# Fitting a nanobody to a Bacteroidaceae PH domain-containing protein

The surface this nanobody covers is made mostly of strands and loops, where an exposed tyrosine and a glycine lie near an aspartate and a pair of arginines. It belongs to the target, a PH domain-containing protein from Bacteroidaceae.

Target sequence: MALPGLGLAIATTVYIYNSLCYVSLTDNSLIIRHKSNDKQKTVYSFSEIDAVIFEYSFLEGWKIGIRQGYIRKDYSILLMGKKELGELKKDLESYGIHVWTL

Starting binder sequence: QWQLVESGGGLVQAGGSLRLSCTASGFTVSEAPMGWYRQTAGNEREWVALIYVRGGTSYADSVKGRFTISRDNAKNTVYLQMNSLKPEDTAVYYCTASDPRTLDPDPLYWGQGTPVTVSS

Backbone model:
């Protein structure tokens, strides 16, 4: 049952979860998947997205905000370079989604 | 600038139907999420229905299956079709809108309200 070093590893292991999320698009939806829990995903139909907001945090990198009607939900996204962010924005705009960068 | 004018309220018997209208000026109704709230005497305003910029809809549990929100872009108007009305639907109904270009999602724009009375 035990792996080499298991007793020490179990007693001293600290799992550091980033709340980072992956963003993916289908032809009609935006999908948020959590790095720490792959079973947990949130699907946003494009018909229910009023705007997408990208906001930079110096310590965490980019955040994505999803406006649905009168609520907004924010996610820390996996580190994106300027190029990857620009491609995601372009794709969202090609589906008619209004995008802000803050 | 942005203005919302409701109409279509009135007195109706339980089980009946009404269609509320909300005509917008200063913006195109497909540019903003829009919805309806209602308020009974002595209570806080209650969200009822919402239509998203891209056409999806959502409803409070108390009205699902009975109320339908829609819009007519040519008339710059949002509708609330209210079917199978109950006395507890009696309220002043307010059309609302939020500007999706702002960080605050809460509706900033409100009509003056249209009263609906459902008698038993």
């Amino acid at each position: 049952m035990a792996l080499p070093g298991l007793g020490l590893a179990i007693a001293t292991t600290v799992y550091i979860y980033n709340s980072l999320c992956y963003v993916s698009l289908t032809d009609n939806s935006l999908i948020i998947r959590h790095k720490s829990n792959d079973k947990q995903k949130t699907v946003y139909s494009f018909s229910e997205i009023d705007a997408v907001i990208f906001e930079y945090s110096f310590l965490e990198g980019w955040k994505i905000g999803i406006r649905q009607g009168y609520i907004r939900k924010d996610y820390s996204i996996l580190l994106m370079g300027k190029k990857e962010l620009g491609e995601l924005k372009k794709d969202l705009e090609s589906y008619g989604i209004h995008v802000w960068t803050l | 600038q942005w203005q919302l004018v409701e109409s279509g309220g009135g007195l109706v018997q339980a089980g009946g139907s009404l269609r509320l209208s909300c005509t917008a000026s200063g913006f195109t109704v497909s540019e903003a999420p829009m919805g309806w709230y209602r308020q009974t005497a002595g209570n806080e305003r209650e969200w009822v229905a919402l239509i998203y910029v891209r056409g999806g809809t959502s409803y409070a549990d108390s009205v699902k299956g009975r109320f339908t929100i829609s819009r007519d872009n040519a008339k710059n108007t949002v509708y609330l079709q209210m079917n199978s009305l109950k006395p507890e639907d009696t309220a002043v109904y307010y059309c609302t809108a939020s500007d999706p270009r702002t960080l605050d999602p809460d509706p900033l724009y409100w009509g003056q309200g249209t009263p609906v009375t459902v008698s038993s």

Residues are numbered sequentially along each chain, with no antibody scheme, and CDR1, CDR2 and CDR3 are the binder's recognition loops. All structures and outcomes here are computed predictions, assessed at the interface, and none is measured. Each trial makes a pair of replacements in the baseline, the best design so far, so an outcome belongs to the pair.

## The binder loops around target Tyr70 and Arg72

Trial 1. Binder Leu103 lies against target Leu102 and has a backbone hydrogen bond to target Arg72, while binder Asp106 only grazes target Tyr70. Would Leu103Val/Asp106Gly be a step backward?

Result: No, the prediction is more like standing still, and the baseline stays. Val103 hardly reaches either partner and Gly106 remains marginal, which suggests that the lost contacts contribute little.

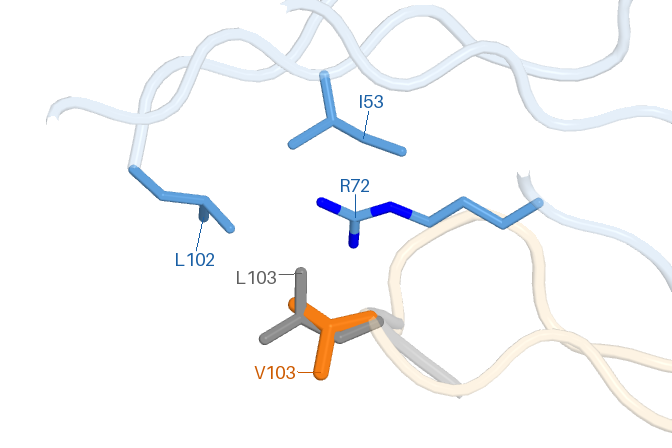
Leu103Val beside target Ile53, Arg72 and Leu102, with the old side chain gray, the new one orange and target residues blue. Each close-up shows one of several predicted models, with close polar atoms joined by dashes; the text follows the consensus of the predictions, so the two can differ.

Trial 2. Binder Met34 brushes target Tyr70, and binder Leu50 rests on target Gly69 and Tyr70. What is the binding consequence of Met34Trp/Leu50Val?

Result: Reduced predicted binding. The binder cannot be placed reliably. Valine may be too short to cover the target loop, or tryptophan may crowd a position that usually faces the nanobody's core.

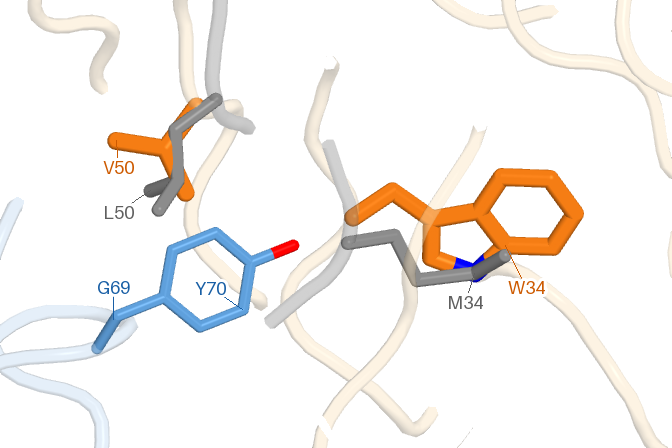
Met34Trp/Leu50Val with target Gly69 and Tyr70.

Trial 3. Binder Pro33 sits against target Asp50, Gly69 and Tyr70, and binder Thr96 both touches and hydrogen-bonds to that tyrosine. What does Pro33Asn/Thr96Leu do to the interaction?

Result: It greatly loosens the predicted interaction, leaving no trustworthy arrangement to inspect. Leucine lacks threonine's hydroxyl and asparagine lacks proline's rigid ring, so either could unsettle the fit around the tyrosine.

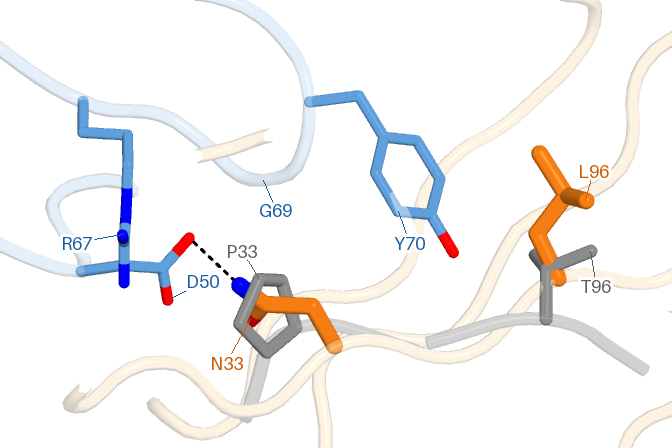
Pro33Asn/Thr96Leu with target Asp50, Arg67, Gly69 and Tyr70.

Trial 4. In CDR3, binder Thr102 makes a backbone hydrogen bond to target Arg67, and binder Pro107 leans on target Tyr70. Would Thr102Asn/Pro107Asp set the binder back?

Result: No, it is a predicted step forward and becomes the baseline. Asn102 keeps the backbone bond. Asp107 has no stable contact, but binder Leu108 now meets the tyrosine, so the gain may come from a resettled loop.

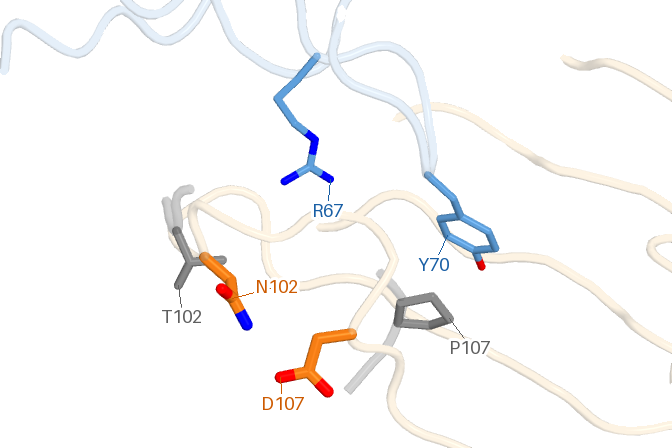
Thr102Asn/Pro107Asp with target Arg67 and Tyr70.

## The patch by target Asp50 and Arg67, and its rim

Trial 5. Binder Tyr52 spans target Glu48, Asp50, Gln68 and Gly69. Binder Ser98 hydrogen-bonds to target Arg67 and touches target Tyr70. How does binding fare with Tyr52Gln/Ser98Tyr?

Result: Predicted binding is sharply reduced, and the binder's placement becomes uncertain. Plausibly a broad ring is lost where it fits, and another is added where there is little room.

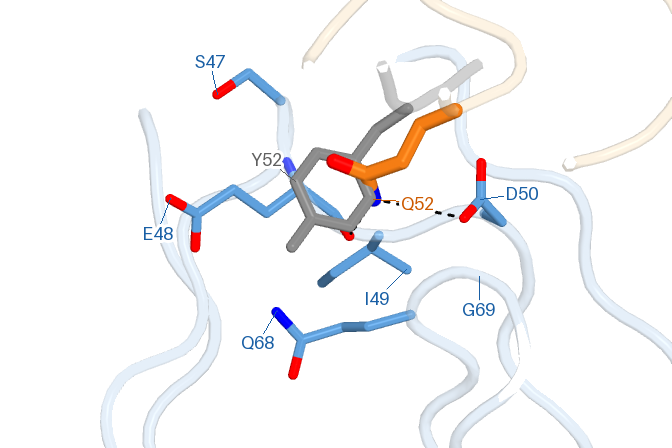
Tyr52Gln with target Glu48, Asp50, Gln68 and Gly69.

Trial 6. Binder Glu31 has no lasting contact with the target, whereas binder Leu108 rests on target Tyr70. What does Glu31Ser/Leu108Phe do to the interaction?

Result: It loosens the modelled interaction. Ser31 stays unengaged and Phe108 still meets the tyrosine, but binder Pro33 no longer does. That small change does not clearly explain the decline.

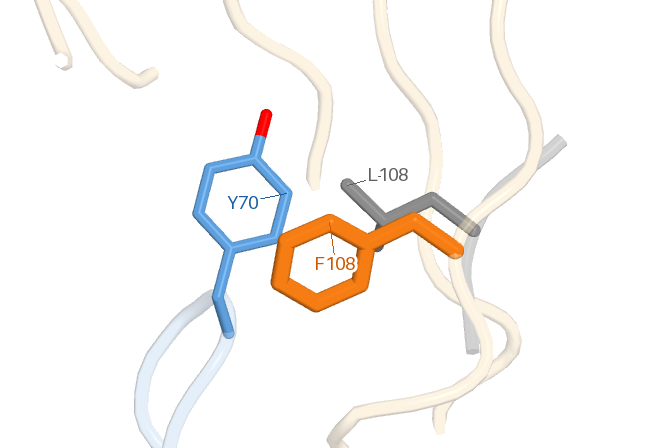
Leu108Phe beside target Tyr70.

Trial 7. Binder Pro100 only skims target Asp50, Ala51, Arg67 and Trp100, and binder Asp107 has no steady partner. Would Pro100Leu/Asp107Pro be a step backward?

Result: No, a computed step forward, and the new baseline. Leu100 settles against target Asp50 and Arg67, and Pro107 regains target Tyr70. This added packing may outweigh two lost contacts, binder Pro33 with target Tyr70 and binder Arg101 with target Trp100.

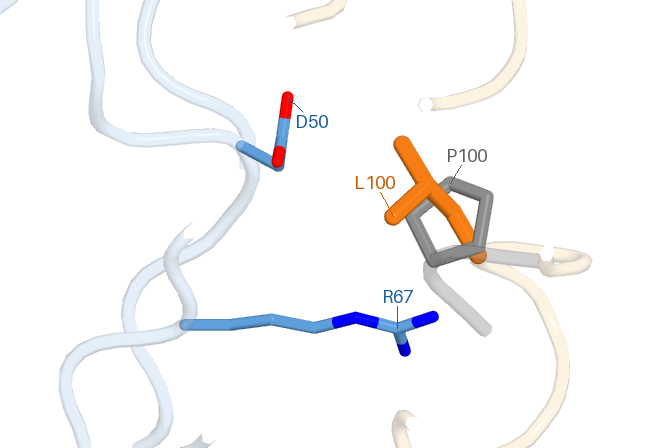
Pro100Leu with target Asp50 and Arg67.

Trial 8. Binder Asp99 just reaches target Arg67, while binder Pro105 nestles among target Arg67, Tyr70 and Ile71. What is the binding consequence of Asp99Trp/Pro105Tyr?

Result: Greatly reduced predicted binding. Tyr105 makes no stable contact. Several contacts appear, including a backbone hydrogen bond from Trp99 to target Arg67 and a salt bridge from binder Asp104 to target Arg72. They may reflect a rearranged loop that fits less well without its compact proline.

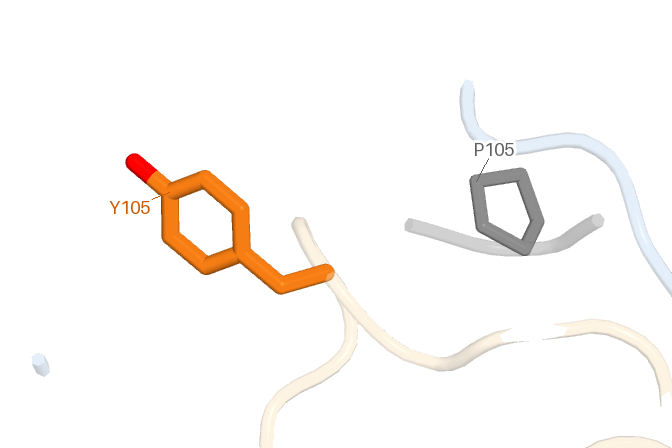
Pro105Tyr, with the old binder laid onto the new pose and no target residue near enough to draw.

## CDR1 and CDR2 against the target loops

Trial 9. Binder Gly35 hydrogen-bonds through its backbone to target Tyr70, and binder Leu50 covers target Gly69 and Tyr70. What does Gly35Glu/Leu50Trp do to the interaction?

Result: It severely loosens the predicted interaction, and no dependable complex emerges. Both replacements add bulk near the tyrosine, so crowding is a likely cause, perhaps worsened by a buried charge.

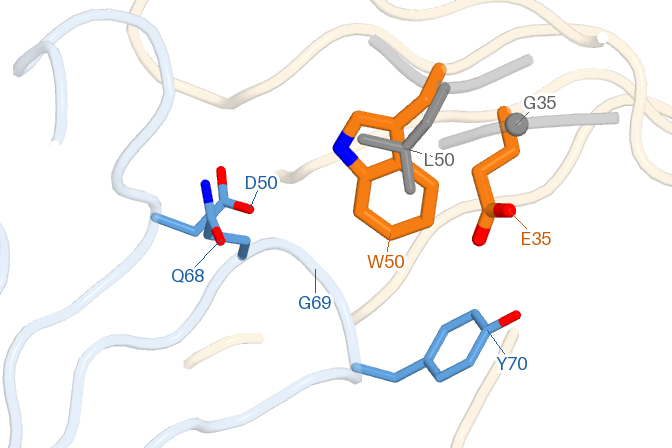
Gly35Glu/Leu50Trp with target Asp50, Gln68, Gly69 and Tyr70.

Trial 10. Binder Arg54 hydrogen-bonds to the backbone of target Phe46, Tyr95 and Gly96, and binder Gly56 pairs backbone to backbone with target Ser47. Would Arg54His/Gly56His set the binder back?

Result: Yes, predicted binding worsens greatly. His54 keeps only the bond to target Gly96, and His56 touches target Ser47 without the backbone pairing. Histidine probably lacks the reach and multiple donors that let arginine bridge this site.

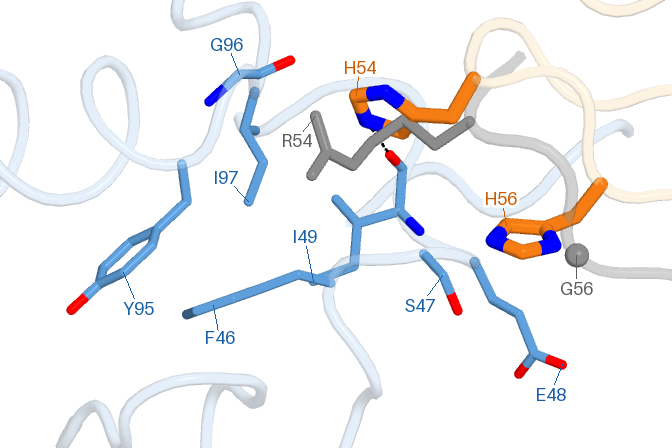
Arg54His/Gly56His with target Phe46, Ser47, Tyr95 and Gly96.

Trial 11. Binder Pro33 now contacts target Asp50 and Gly69, while binder Arg101 has no consistent partner. How does binding fare with Pro33Gln/Arg101Met?

Result: Computed binding falls steeply, and the binder has no reliable placement. Losing the proline is the likelier cause, given its contacts, although the pair cannot establish that.

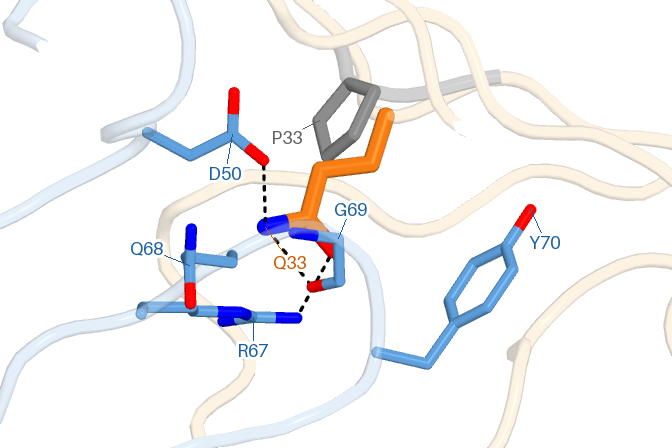
Pro33Gln with target Asp50, Gly69 and Tyr70.

## CDR3 and its neighbours across the interface

Trial 12. Binder Asp106 grazes target Tyr70, and binder Pro107 lies against it. What does Asp106Ser/Pro107Met do to the interaction?

Result: It tightens the predicted interaction, and both replacements join the baseline. Ser106 remains marginal and Met107 has no steady contact, but binder Leu100 gains a backbone hydrogen bond to target Arg67. The benefit may be indirect, through the shape of CDR3.

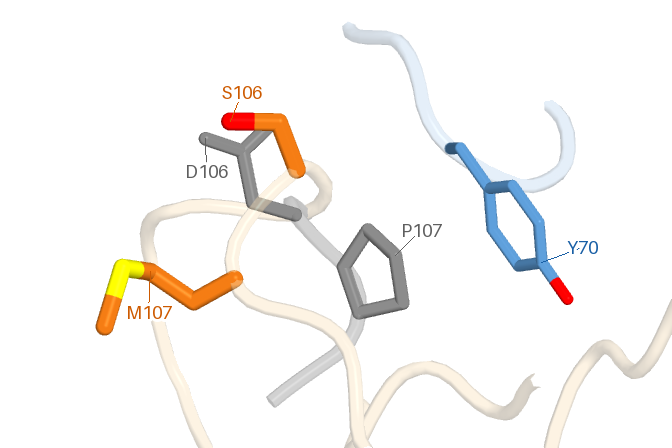
Asp106Ser/Pro107Met with target Tyr70.

Trial 13. Binder Leu100 rests on target Asp50 and Arg67, with a backbone bond to the latter, and binder Leu108 meets target Tyr70. Would Leu100Pro/Leu108Gln be a step backward?

Result: Yes, modelled binding is far worse. Pro100 only skims the target and has no backbone amide hydrogen to donate. Gln108 still touches the tyrosine, but binder Thr96 loses its packing and backbone bond there. Renewed contact between binder Arg101 and target Trp100 apparently cannot compensate.

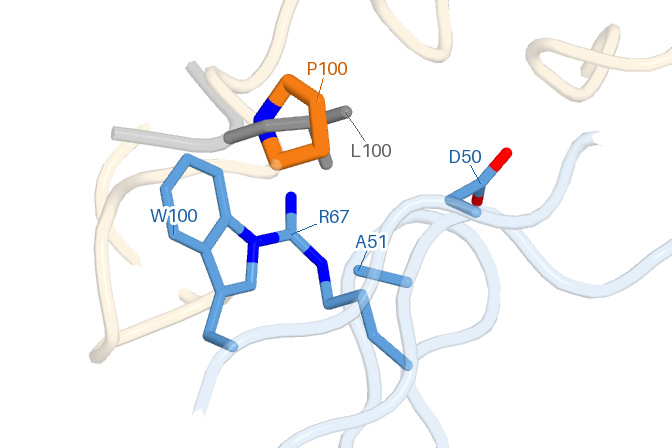
Leu100Pro with target Asp50, Ala51, Arg67 and Trp100.

Trial 14. Binder Pro33 sits on target Asp50 and Gly69, and binder Ser106 brushes target Tyr70. What is the binding consequence of Pro33Gly/Ser106Thr?

Result: Much reduced predicted binding. Gly33 scarcely reaches target Asp50, and Thr106 stays marginal. Binder Tyr52, Thr96 and Leu100 each lose a contact as well, suggesting that the rigid proline may help hold neighbouring loops in place.

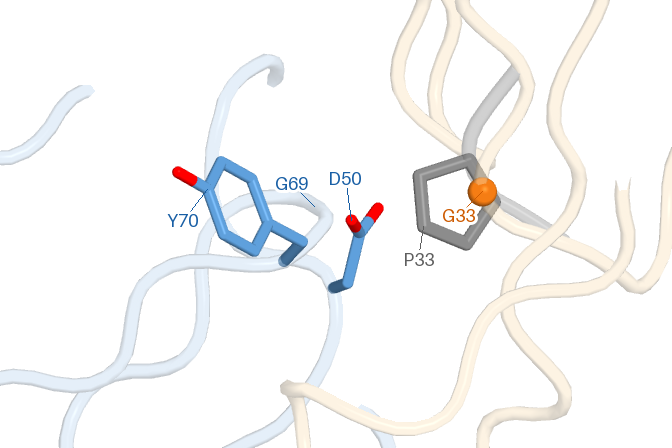
Pro33Gly with target Asp50, Gly69 and Tyr70.

Trial 15. Binder Tyr52 covers target Glu48, Asp50, Gln68 and Gly69, and binder Leu103 touches target Leu102. What does Tyr52Ala/Leu103Ile do to the interaction?

Result: It drastically loosens the computed interaction, and the complex can no longer be modelled with confidence. Since binder position 103 tolerates valine in trial 1, the missing aromatic ring is the stronger suspect.

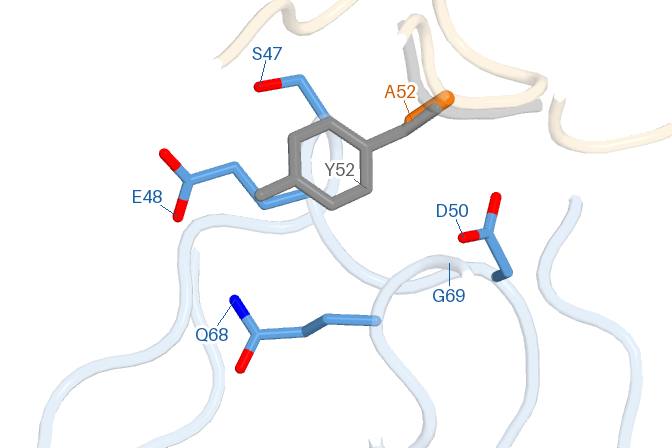
Tyr52Ala with target Glu48, Asp50, Gln68 and Gly69.

Trial 16. Binder Asn102 has a backbone hydrogen bond to target Arg67, and binder Leu108 leans on target Tyr70. Would Asn102Gln/Leu108Thr set the binder back?

Result: Yes, predicted binding worsens. Both new residues keep those contacts, but backbone bonds vanish between binder Thr96 and target Tyr70 and between binder Leu100 and target Arg67. A small shift in CDR3 may be responsible.

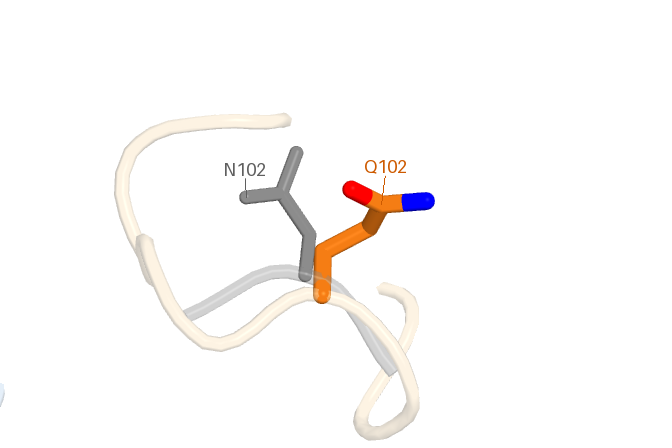
Asn102Gln, with no target residue near enough to draw.

Trial 17. Binder Gly35 bonds through its backbone to target Tyr70, while binder Arg54 bridges the backbone of target Phe46, Tyr95 and Gly96. How does binding fare with Gly35Ser/Arg54Phe?

Result: Predicted binding drops sharply. Ser35 keeps its bond and adds packing against the tyrosine. Phe54 touches target Asp50, Gly96 and Ile97 but makes none of arginine's hydrogen bonds, and extra packing here and elsewhere seems a poor substitute.

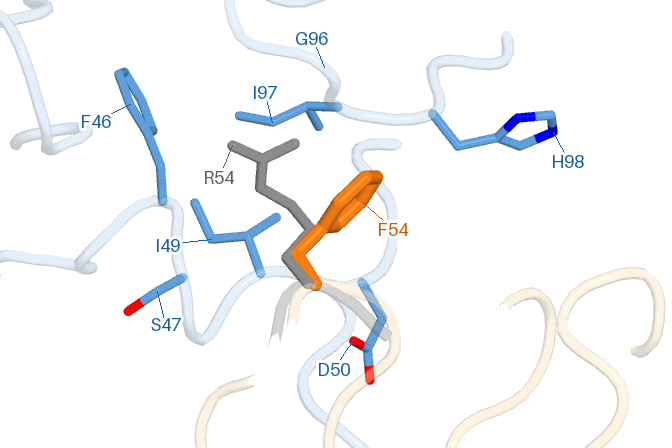
Arg54Phe with target Phe46, Asp50, Gly96 and Ile97.

Trial 18. Binder Leu50 lies over target Gly69 and Tyr70, and binder Asp99 has a backbone hydrogen bond to target Arg67. What does Leu50Gly/Asp99Tyr do to the interaction?

Result: It greatly loosens the modelled interaction. Tyr99 keeps the backbone bond, but Gly50 loses hold of the target and binder Asn102 loses its bond to target Arg67. Removing leucine probably leaves a gap that new packing by binder Leu100 and Arg101 cannot offset.

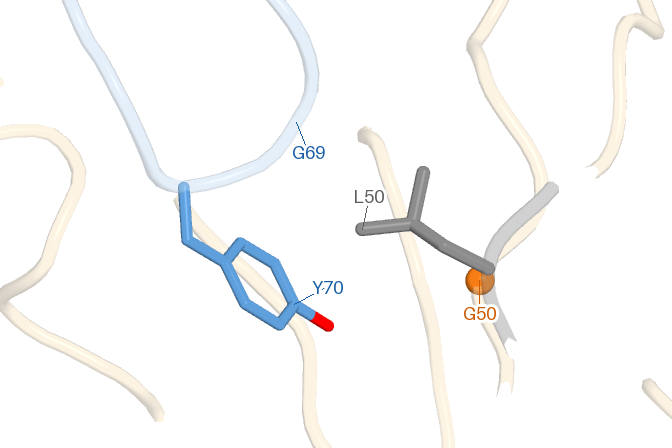
Leu50Gly with target Gly69 and Tyr70.

## The whole interface

The best design overall is the baseline from trial 12, which is predicted to bind far better than the start and differs from it by Pro100Leu/Thr102Asn/Asp106Ser/Pro107Met.

Final binder sequence: QWQLVESGGGLVQAGGSLRLSCTASGFTVSEAPMGWYRQTAGNEREWVALIYVRGGTSYADSVKGRFTISRDNAKNTVYLQMNSLKPEDTAVYYCTASDLRNLDPSMLYWGQGTPVTVSS

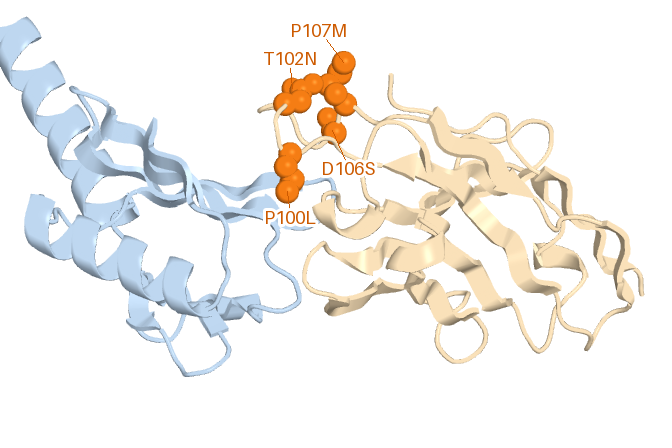
The final complex, with the target pale blue, the binder pale orange and side chains that differ from the start as orange spheres.

The predictions favor a binder that closely surrounds target Tyr70. Binder Gly35 and Thr96 supply hydrogen bonds, while Tyr37, Leu50, Pro105 and Leu108 supply nonpolar packing. A medium-sized hydrophobic side chain appears to suit binder position 50, since pairs that shrink or enlarge it all fare worse.

Around target Asp50 and Gly69, they favor a rigid proline at binder position 33 and a broad aromatic ring at 52. Binder position 54 seems to need a long hydrogen-bond donor, arginine, to reach the target backbone. Target Arg67 is best met by a small hydroxyl side chain at binder position 98, a leucine at 100 and the backbone of CDR3. Binder positions 103, 106 and 107 allow more variety.

Although paired replacements leave individual causes uncertain, the predictions argue against crowding target Tyr70, removing the rings at binder positions 33, 52 and 105, or trading the hydrogen bonds of binder Arg54 for packing alone.